# A nanobody against the mixed surface of a DUF4262 protein

This site on a DUF4262 domain-containing protein from Alphaproteobacteria posed a problem of mixed chemistry. A helix offered leucine and tyrosine side chains, neighboring strands carried histidines and a phenylalanine, and charges of both signs lay around them. A binder had to cover the nonpolar patches while finding partners for the polar groups.

All structures here were computed, and all changes in binding are a model's predictions rather than measurements.

Target sequence: MTADEYKAALQSILSAHAPGTLERLNAIKHSLPQKARQVKVGVHPGQSEEGFFDIAVHLEGPDLYVLNKTIASHRFLFEVKCVDGQMQPDVPMFDPDEVAFSVNDVIVDTCIEWVESLWQQLGGVGLPAVIFGDEGYGTTDSKPLLP

Starting nanobody: EVQLVESGGGLVQAGDSLRLSCTASGRTSSISATAWFRQAPGKEREFVSVISLSSGRTDYADSVRGRFSISADSAKNTVYLQMNSLKPEDTAVYYCAVTLGRRTYISDFSFRDKHWGQGTQVTVSS

Folding the sequences together gives this model.
């Protein structure tokens, strides 16, 4: 599988999950605590190049621990889990020793594009917002999202 | 496996300072963030402060902001909580906790499974 084929497969899976993700984003939008000052969406790949990742919402403001507990039930916009020996969602998985490209770079770049498109549909959350990938991955460190 | 040992607790008077230490051993390279919590008698355990070990970013509960300072010494696998201008309300058992894995974001600490130390008693008399 090439990097371009992987990106296309990942885009297809993300597109299928978009309605559920928009529901979670709307839930967060309508339950933002008054002390929240900024929303950050993080793309968090696994430590190895196997294809694990999640996308999580992080609130910025005073008392981050308490602040972020308020969104606990909705904070994961997408999460790859191993359930009963199966990946859910069923994303492509790689042997880190054999893959010929950076799986985590493709994850970060693809997920940033996907979240940007969802944020446009959402119409923002009424706070400053950014999307970022974990340091060292992808072609973009961070980007502003529609407030 | 990660083992955590807190130290530096004691009995002090209001206005005094203390420095707590949390020393980690075992698979310490997997620690992504270290935090302090405290539990007063009859109360739930509450967040005090956190440091991300990769970014060095810190945060504090509102009740301690400006009085407490968290720092790390990676060479000693130790995180410190400097507690200044102590008040009787700071009386509690203080626990350190860590999260493991690649994530270093402070906001993740509220959702992640934590590995806890045994606690150290801090008592502030009026």
């Amino acid at each position: 599988m090439t990097a371009d084929e992987y990106k296309a497969a990942l885009q297809s899976i993300l597109s299928a999950h978009a309605p559920g993700t928009l529901e979670r984003l709307n839930a967060i939008k309508h339950s933002l605590p008054q002390k929240a000052r900024q929303v950050k969406v993080g793309v968090h790949p696994g430590q190895s190049e196997e294809g694990f990742f999640d996308i999580a919402v992080h609130l910025e403001g005073p008392d981050l621990y308490v602040l972020n507990k308020t969104i606990a039930s909705h904070r994961f916009l997408f999460e790859v889990k191993c359930v009963d020996g199966q990946m859910q969602p069923d994303v492509p998985m790689f042997d880190p020793d054999e893959v010929a490209f950076s799986v985590n770079d493709v994850i970060v770049d693809t997920c940033i594009e996907w979240v940007e498109s969802l944020w446009q549909q959402l119409g923002g959350v009424g706070l400053p917002a950014v999307i970022f990938g974990d340091e060292g991955y992808g072609t973009t460190d961070s980007k502003p999202l529609l407030p | 496996e990660v083992q955590l040992v807190e130290s530096g607790g004691g009995l002090v008077q209001a206005g005094d300072s203390l420095r707590l230490s949390c020393t980690a051993s075992g698979r310490t390279s997997s620690i992504s963030a270290t935090a302090w919590f405290r539990q007063a008698p009859g109360k739930e355990r509450e967040f005090v402060s956190v440091i991300s070990l990769s970014s060095g970013r810190t945060d504090y509960a509102d009740s301690v902001r400006g009085r407490f300072s968290i720092s790390a010494d990676s060479a000693k696998n130790t995180v410190y909580l400097q507690m200044n201008s102590l008040k009787p309300e700071d009386t509690a058992v203080y626990y350190c906790a860590v999260t493991l894995g690649r994530r270093t974001y402070i906001s993740d600490f509220s959702f992640r499974d934590k590995h806890w130390g045994q606690g150290t008693q801090v008592t502030v008399s009026s």

Residues are numbered sequentially along each chain, without an antibody numbering scheme. At the start, the binder's framework residues Phe37 and Phe47 rested against the target's Tyr65, while CDR3 stretched across the helix and strands. Each trial altered the working design, the best sequence up to that point.

## Trial 1: Positions 59 and 108

Changing Asp59 to Leu and Asp108 to Trp was predicted to make binding far weaker. Asp59, in CDR2, had hydrogen-bonded to the backbone of the target's Leu64, and Asp108, in CDR3, had formed a salt bridge with the target's Arg75. Neither replacement could reproduce those bonds, and the variant could not be placed reliably. The starting sequence stayed.

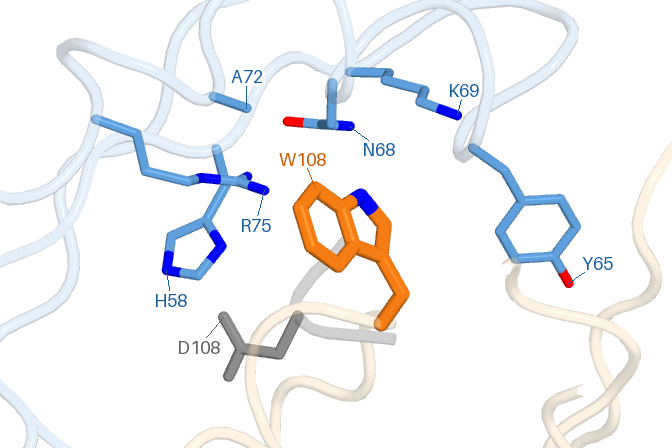
Asp108 to Trp near the target's Asn68, Ala72 and Arg75, with the old side chain gray, the new one orange and target residues blue. Here and below, any dashes link polar atoms that lie close in one sampled model; the discussion ignores those that don't recur across predictions.

## Trial 2: Positions 110 and 111

Ser110 to Asp with Phe111 to Lys was likely to be very detrimental to binding. In CDR3, Ser110 had touched the target's Tyr65, and Phe111 had lain against its Asn68, Ala72 and Arg75. No dependable complex emerged, and the pair was dropped. Replacing a ring with a positive charge beside Arg75 was one plausible cause.

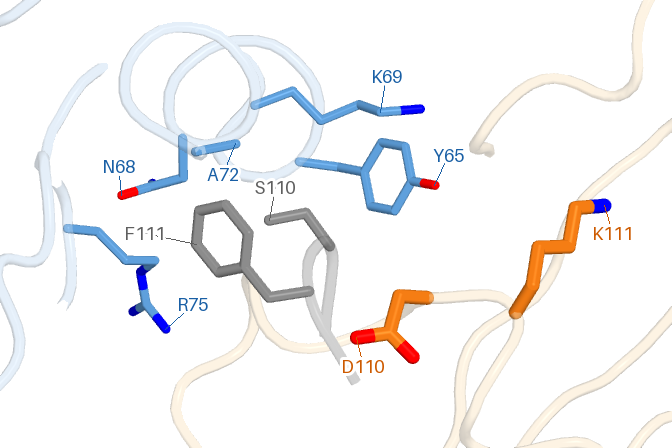
Ser110 to Asp and Phe111 to Lys, overlaid on the earlier pose near the target's Tyr65, Lys69 and Arg75.

## Trial 3: Positions 105 and 110

Tyr105 to Thr with Ser110 to Lys sharply weakened predicted binding. The binder's Tyr105 had covered the target's His44, His58 and Phe132 and hydrogen-bonded to Asp134, a span too great for threonine. Lys110 also added charge near the target's Lys69. The binding geometry became uncertain, and neither substitution was kept.

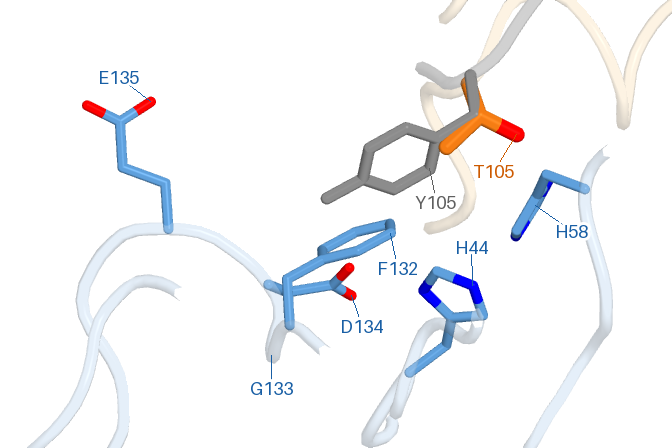
Tyr105 to Thr, overlaid on the earlier pose beside the target's His44, His58, Phe132 and Asp134.

## Trial 4: Positions 59 and 103

With Asp59 to Arg and Arg103 to Tyr, predicted binding fell steeply. Arginine could not accept a hydrogen bond from the target's Leu64 backbone as Asp59 had, and tyrosine lacked the charge that had paired CDR3's Arg103 with the target's Asp54. The model found no convincing arrangement, so the working design stood.

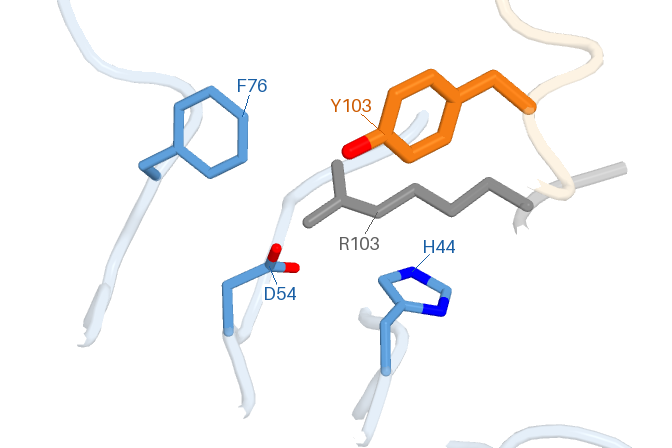
Arg103 to Tyr, overlaid on the earlier pose near the target's His44, Asp54 and Phe76.

## Trial 5: Positions 55 and 110

Edited by Ser55 to Thr and Ser110 to Pro, the binder was expected to bind much more strongly. Position 55, in CDR2, had no persistent target contact before or after. Pro110 kept serine's contact with the target's Tyr65 and also reached Lys69, as did the neighboring Phe111. Proline may have supplied nonpolar surface and stiffened the loop against the helix, although its effect was not separated from that of Thr55. Both entered the working design.

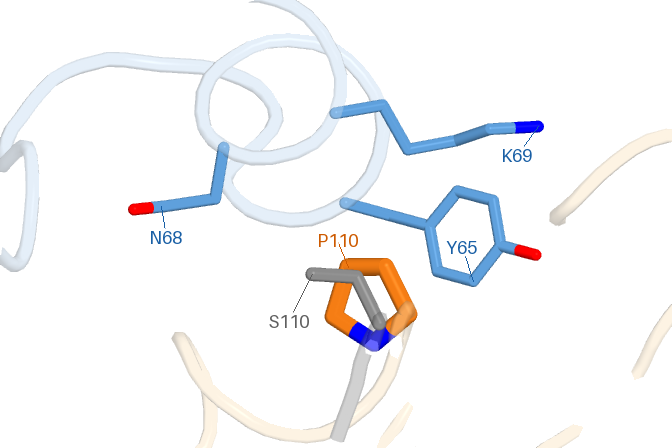
Ser110 to Pro beside the target's Tyr65, Asn68 and Lys69.

## Trial 6: Positions 57, 108 and 114

Introducing Arg57 to Gln, Asp108 to Tyr and Lys114 to Asn was predicted to loosen binding greatly. Arg57, in CDR2, had paired with the target's Glu60, and Asp108 with its Arg75, whereas CDR3's Lys114 had no lasting partner. Neutralizing both bridging residues probably explained the lack of a credible complex. The variant was discarded.

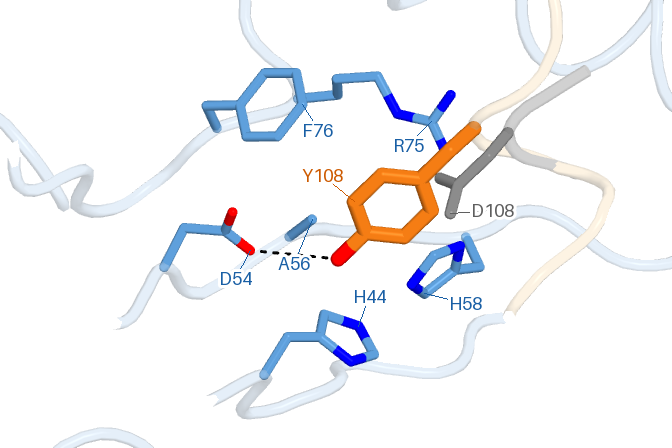
Asp108 to Tyr near the target's His58, Arg75 and Phe76.

## Trial 7: Positions 102 and 110

Arg102 to Lys with Pro110 to Ala was likely to be detrimental to binding, and neither was adopted. In CDR3, Lys102 still lay against the target's Gln47, and Ala110 still met Tyr65 and Lys69. The contacts therefore did not explain the decline, though losing proline's backbone restraint might have contributed.

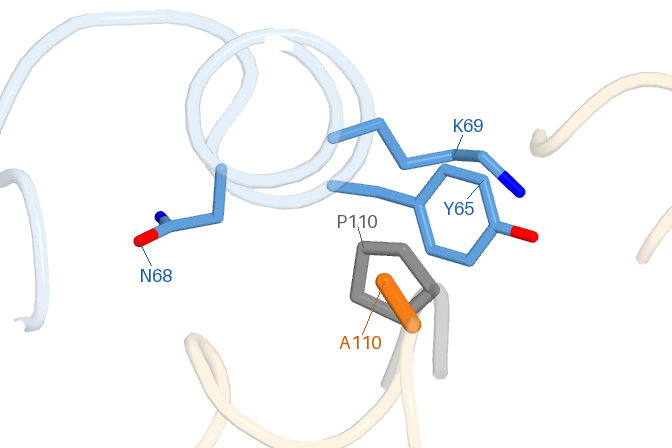
Pro110 to Ala beside the target's Tyr65, Asn68 and Lys69.

## Trial 8: Positions 59 and 109

Asp59 to Arg with Phe109 to Ile greatly weakened modelled binding. Asp59 sat near the target's Asp63, so reversing its charge might have seemed attractive, but it also held the Leu64 backbone. Isoleucine meanwhile removed the CDR3 ring that had rested on the target's Tyr65. No trustworthy pose resulted, and the pair was rejected.

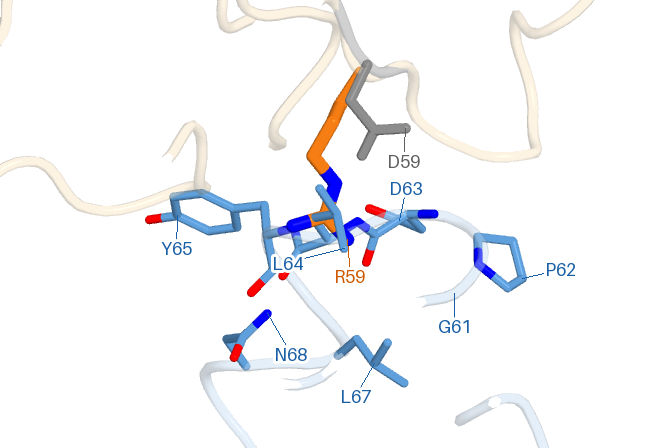
Asp59 to Arg, overlaid on the earlier pose near the target's Asp63, Leu64 and Tyr65.

## Trial 9: Positions 33, 52 and 102

With Ala33 to Leu, Ser52 to Asn and Arg102 to Lys, predicted binding went up. Neither position 33 in CDR1 nor position 52 in CDR2 engaged the target consistently, before or after, and Lys102 preserved the contact with the target's Gln47. The binder's Arg103 now lay close to the target's Arg75, hardly a favorable pairing. The contacts left the gain unexplained; an indirect effect on loop shape was possible. All three were carried forward.

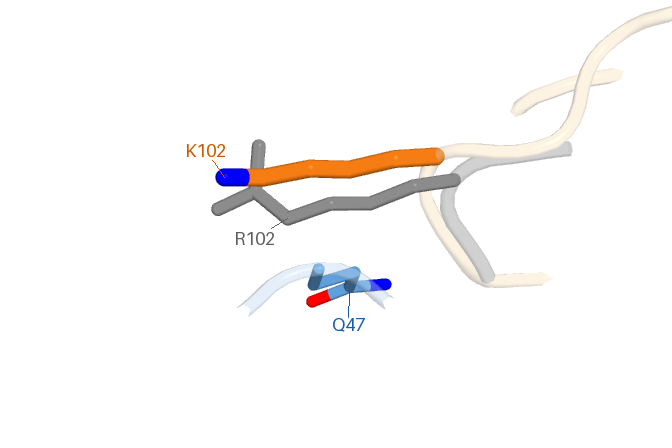
Arg102 to Lys beside the target's Gln47.

## Trial 10: Positions 102, 107 and 111

Given Lys102 to His, Ser107 to Gly and Phe111 to Tyr, the binder was expected to bind far less strongly. CDR3's Ser107 had hydrogen-bonded to the target's His58 and, through the backbone, to Arg75; glycine only grazed His58 and Asn68. His102 and Tyr111 gained hydrogen bonds to the target backbone at Gln47 and Asn68, respectively, but Tyr111 lost Lys69. The binder's Tyr105 also switched its hydrogen bond from Asp134 to Glu60. The new bonds apparently did not compensate, and nothing was kept.

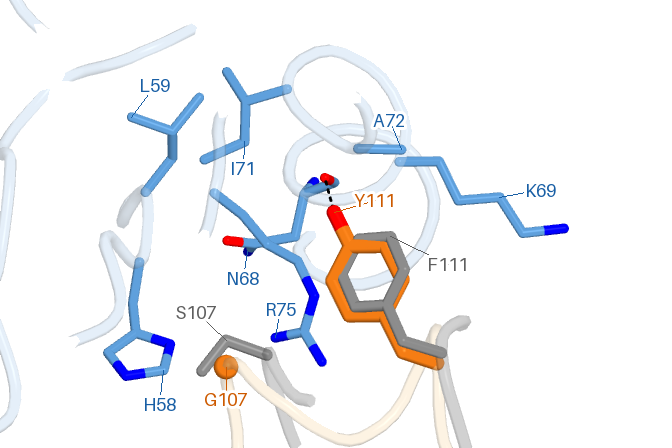
Phe111 to Tyr and Ser107 to Gly near the target's His58, Asn68, Lys69 and Arg75.

## Trial 11: Positions 57, 107 and 110

Combining Arg57 to Gln, Ser107 to Asp and Pro110 to Lys was predicted to make binding much weaker. This removed the charge paired with the target's Glu60, put a carboxylate in place of the hydroxyl at His58, and set a lysine near the target's Lys69. Any of these could have left the complex so poorly defined. The working design stayed.

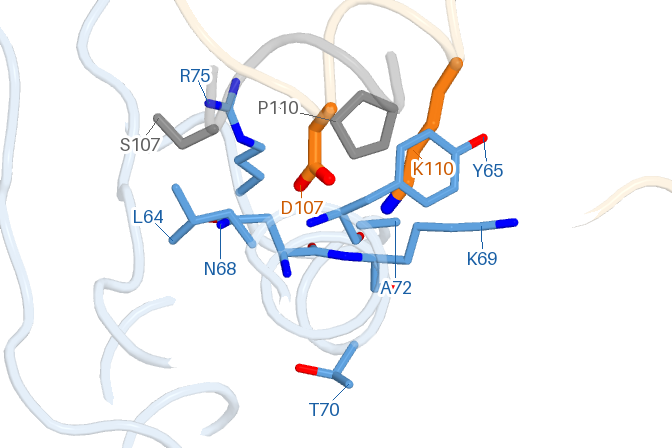
Ser107 to Asp and Pro110 to Lys, overlaid on the earlier pose near the target's Tyr65, Lys69 and Arg75.

## Trial 12: Positions 57 and 107

Arg57 to His with Ser107 to Arg was likely to harm binding severely. His57 lost the target's Glu60, and Arg107 took over that salt bridge, abandoning His58 and Arg75. The binder shifted, gaining contacts such as a bridge from its Glu44 to the target's Lys69, but losing Phe37's contact with Tyr65 and Asp59's bond to Leu64. Reaching Glu60 from another loop seemed a poor exchange, and the pair was dropped.

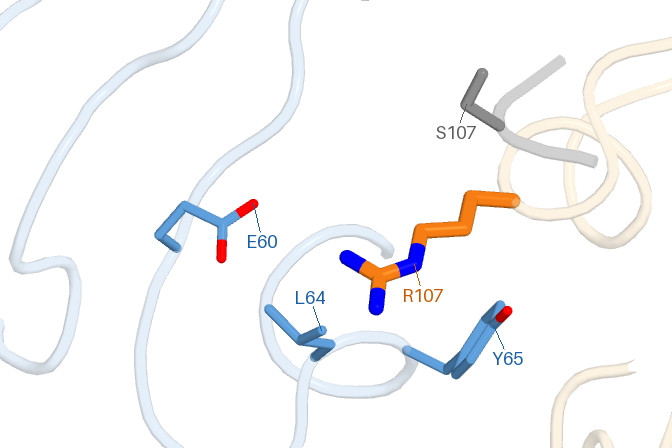
Ser107 to Arg near the target's Glu60, Leu64 and Tyr65, with the old binder overlaid on the new pose.

## Trial 13: Positions 57, 109 and 110

Arg57 to Lys, Phe109 to Tyr and Pro110 to Thr together cut predicted binding sharply. Lys57 retained the charge but lost the target's Glu60, perhaps for want of arginine's reach. Tyr109 no longer held Tyr65, and Thr110 touched Tyr65 but not Lys69. Even the conservative substitutions shed contacts, and none was retained.

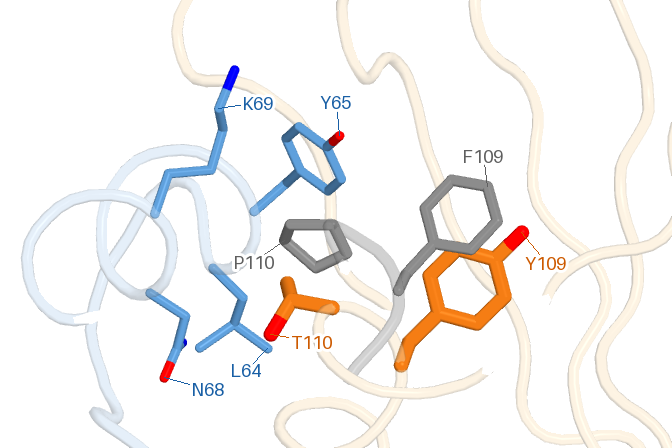
Pro110 to Thr and Phe109 to Tyr near the target's Tyr65 and Lys69.

## Trial 14: Positions 111 and 114

With Phe111 to Tyr and Lys114 to Phe, predicted binding went down a long way. Position 114 only brushed the target's Tyr65 with either side chain. Tyr111 again bonded to the target's Asn68 backbone and lost Lys69, suggesting that its hydroxyl seated the ring less well, though Phe114 could have contributed. Both were discarded.

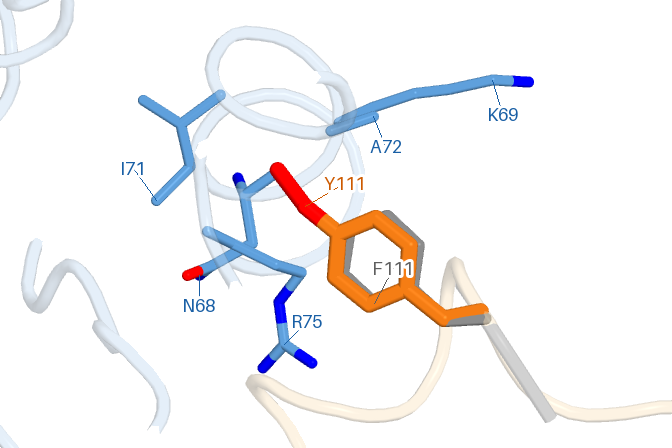
Phe111 to Tyr among the target's Asn68, Lys69, Ala72 and Arg75.

## Trial 15: Positions 59, 105 and 107

Edited by Asp59 to Gly, Tyr105 to Phe and Ser107 to Tyr, the binder was expected to hold the target far less tightly. Gly59 let go of the target's Leu64, and Phe105 kept its ring contacts but lost the bond to Asp134. Tyr107 spread across the target's Lys40, His58, Leu59 and Leu64 and bonded to Glu60, giving up serine's hydrogen bonds. Broader coverage apparently could not replace those polar interactions, so the working design stood.

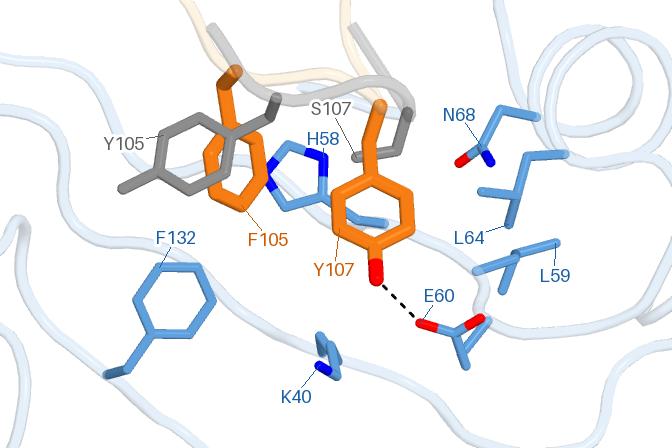
Ser107 to Tyr and Tyr105 to Phe near the target's His58, Glu60, Leu64 and Phe132.

## Trial 16: Positions 59 and 108

Adding Asp59 to Glu and Asp108 to Ser was predicted to make binding far weaker. The longer Glu59 touched the target's Leu64 but missed its backbone, and Ser108 reduced the Arg75 salt bridge to a hydrogen bond. Those losses seemingly outweighed relief of the like-charge approaches to the target's Asp63 and Arg75. Neither substitution was kept.

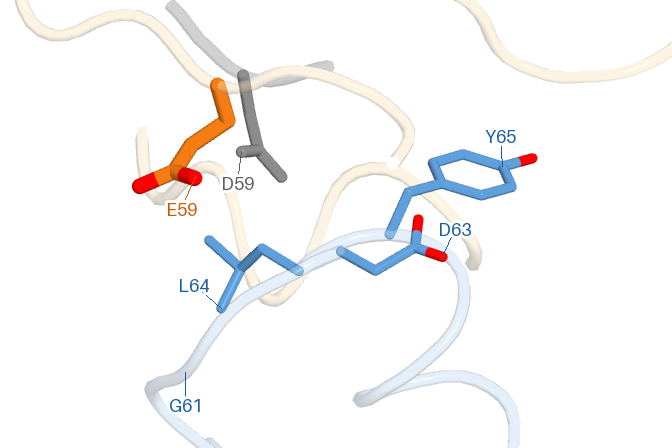
Asp59 to Glu near the target's Asp63, Leu64 and Tyr65.

## Trial 17: Positions 107 and 109

Ser107 to Glu with Phe109 to Trp was likely to be highly unfavorable for binding. Glu107 gained a salt bridge with the target's Lys40, but approached the like-charged Glu60 and lost serine's hydrogen bonds. Trp109 stayed on Tyr65, while the binder's Phe111 lost Lys69. The larger side chains may have unsettled the loop, and both were rejected.

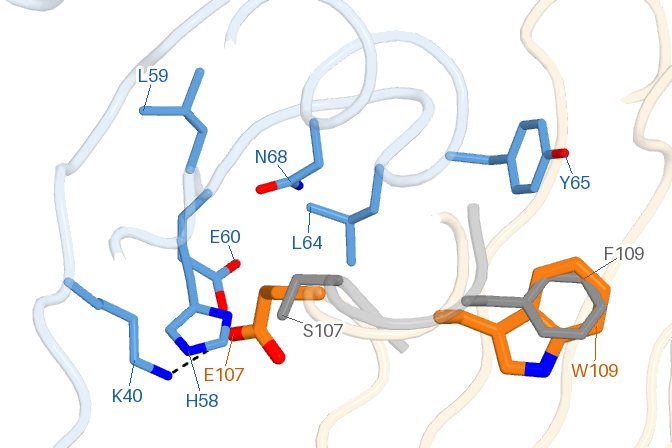
Ser107 to Glu and Phe109 to Trp near the target's Lys40, His58, Glu60 and Tyr65.

## Trial 18: Positions 102 and 110

Lys102 to Arg with Pro110 to Ile greatly weakened predicted binding. Arg102 still met the target's Gln47, and Ile110 its Tyr65 and Lys69. However, the binder's Phe111 lost Asn68 and Lys69, while Ser107 picked up Asn68. This suggested that proline had helped position its neighbor, though the substitutions were not tested separately. The working design was unchanged.

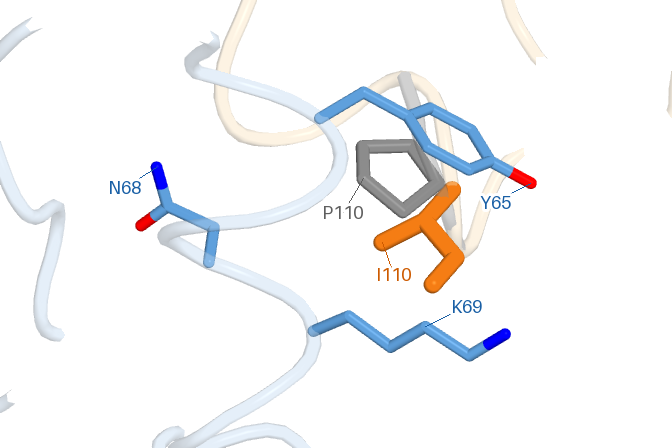
Pro110 to Ile beside the target's Tyr65, Asn68 and Lys69.

## The final design

The best design was that of trial 9, carrying Ala33 to Leu, Ser52 to Asn, Ser55 to Thr, Arg102 to Lys and Ser110 to Pro. Its interface was modelled with confidence, and its predicted binding was far stronger than at the start.

Final nanobody: EVQLVESGGGLVQAGDSLRLSCTASGRTSSISLTAWFRQAPGKEREFVSVINLSTGRTDYADSVRGRFSISADSAKNTVYLQMNSLKPEDTAVYYCAVTLGKRTYISDFPFRDKHWGQGTQVTVSS

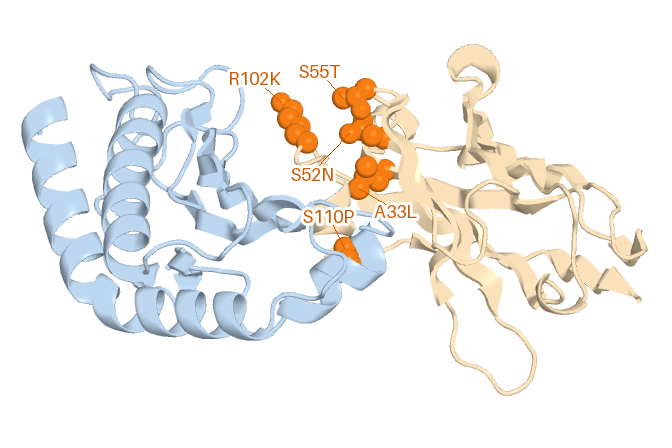
The final complex, with the target pale blue, the binder pale orange and side chains that differ from the start as orange spheres.

## What the target wanted

Because substitutions always came in groups, preferences at single positions remained inferences. At the target's helix, the predictions favored nonpolar cover: the binder's Phe37, Phe47 and Phe109 around Tyr65, Ile106 on Leu64, Pro110 against Tyr65 and Lys69, and Phe111 across Asn68, Lys69, Ala72 and Arg75. Over the strands, they favored Tyr105, with its ring on the target's His44, His58 and Phe132 and its hydroxyl at Asp134, and a small serine at 107 bonded to His58.

Around these, the favored designs kept specific polar partners: the binder's Arg57 for Glu60, Asp59 for the Leu64 backbone, Asp62 for Lys35, Arg103 for Asp54 and Asp108 for Arg75. Position 102 reached the target's Gln47 as either lysine or arginine, and the other retained substitutions, at 33, 52 and 55, lay outside the steady contacts.

The predictions argued against bulk or charge at 107, replacing Pro110, adding hydroxyls to Phe109 or Phe111, and trading an established polar pair for a new contact, even when the replacement looked chemically similar.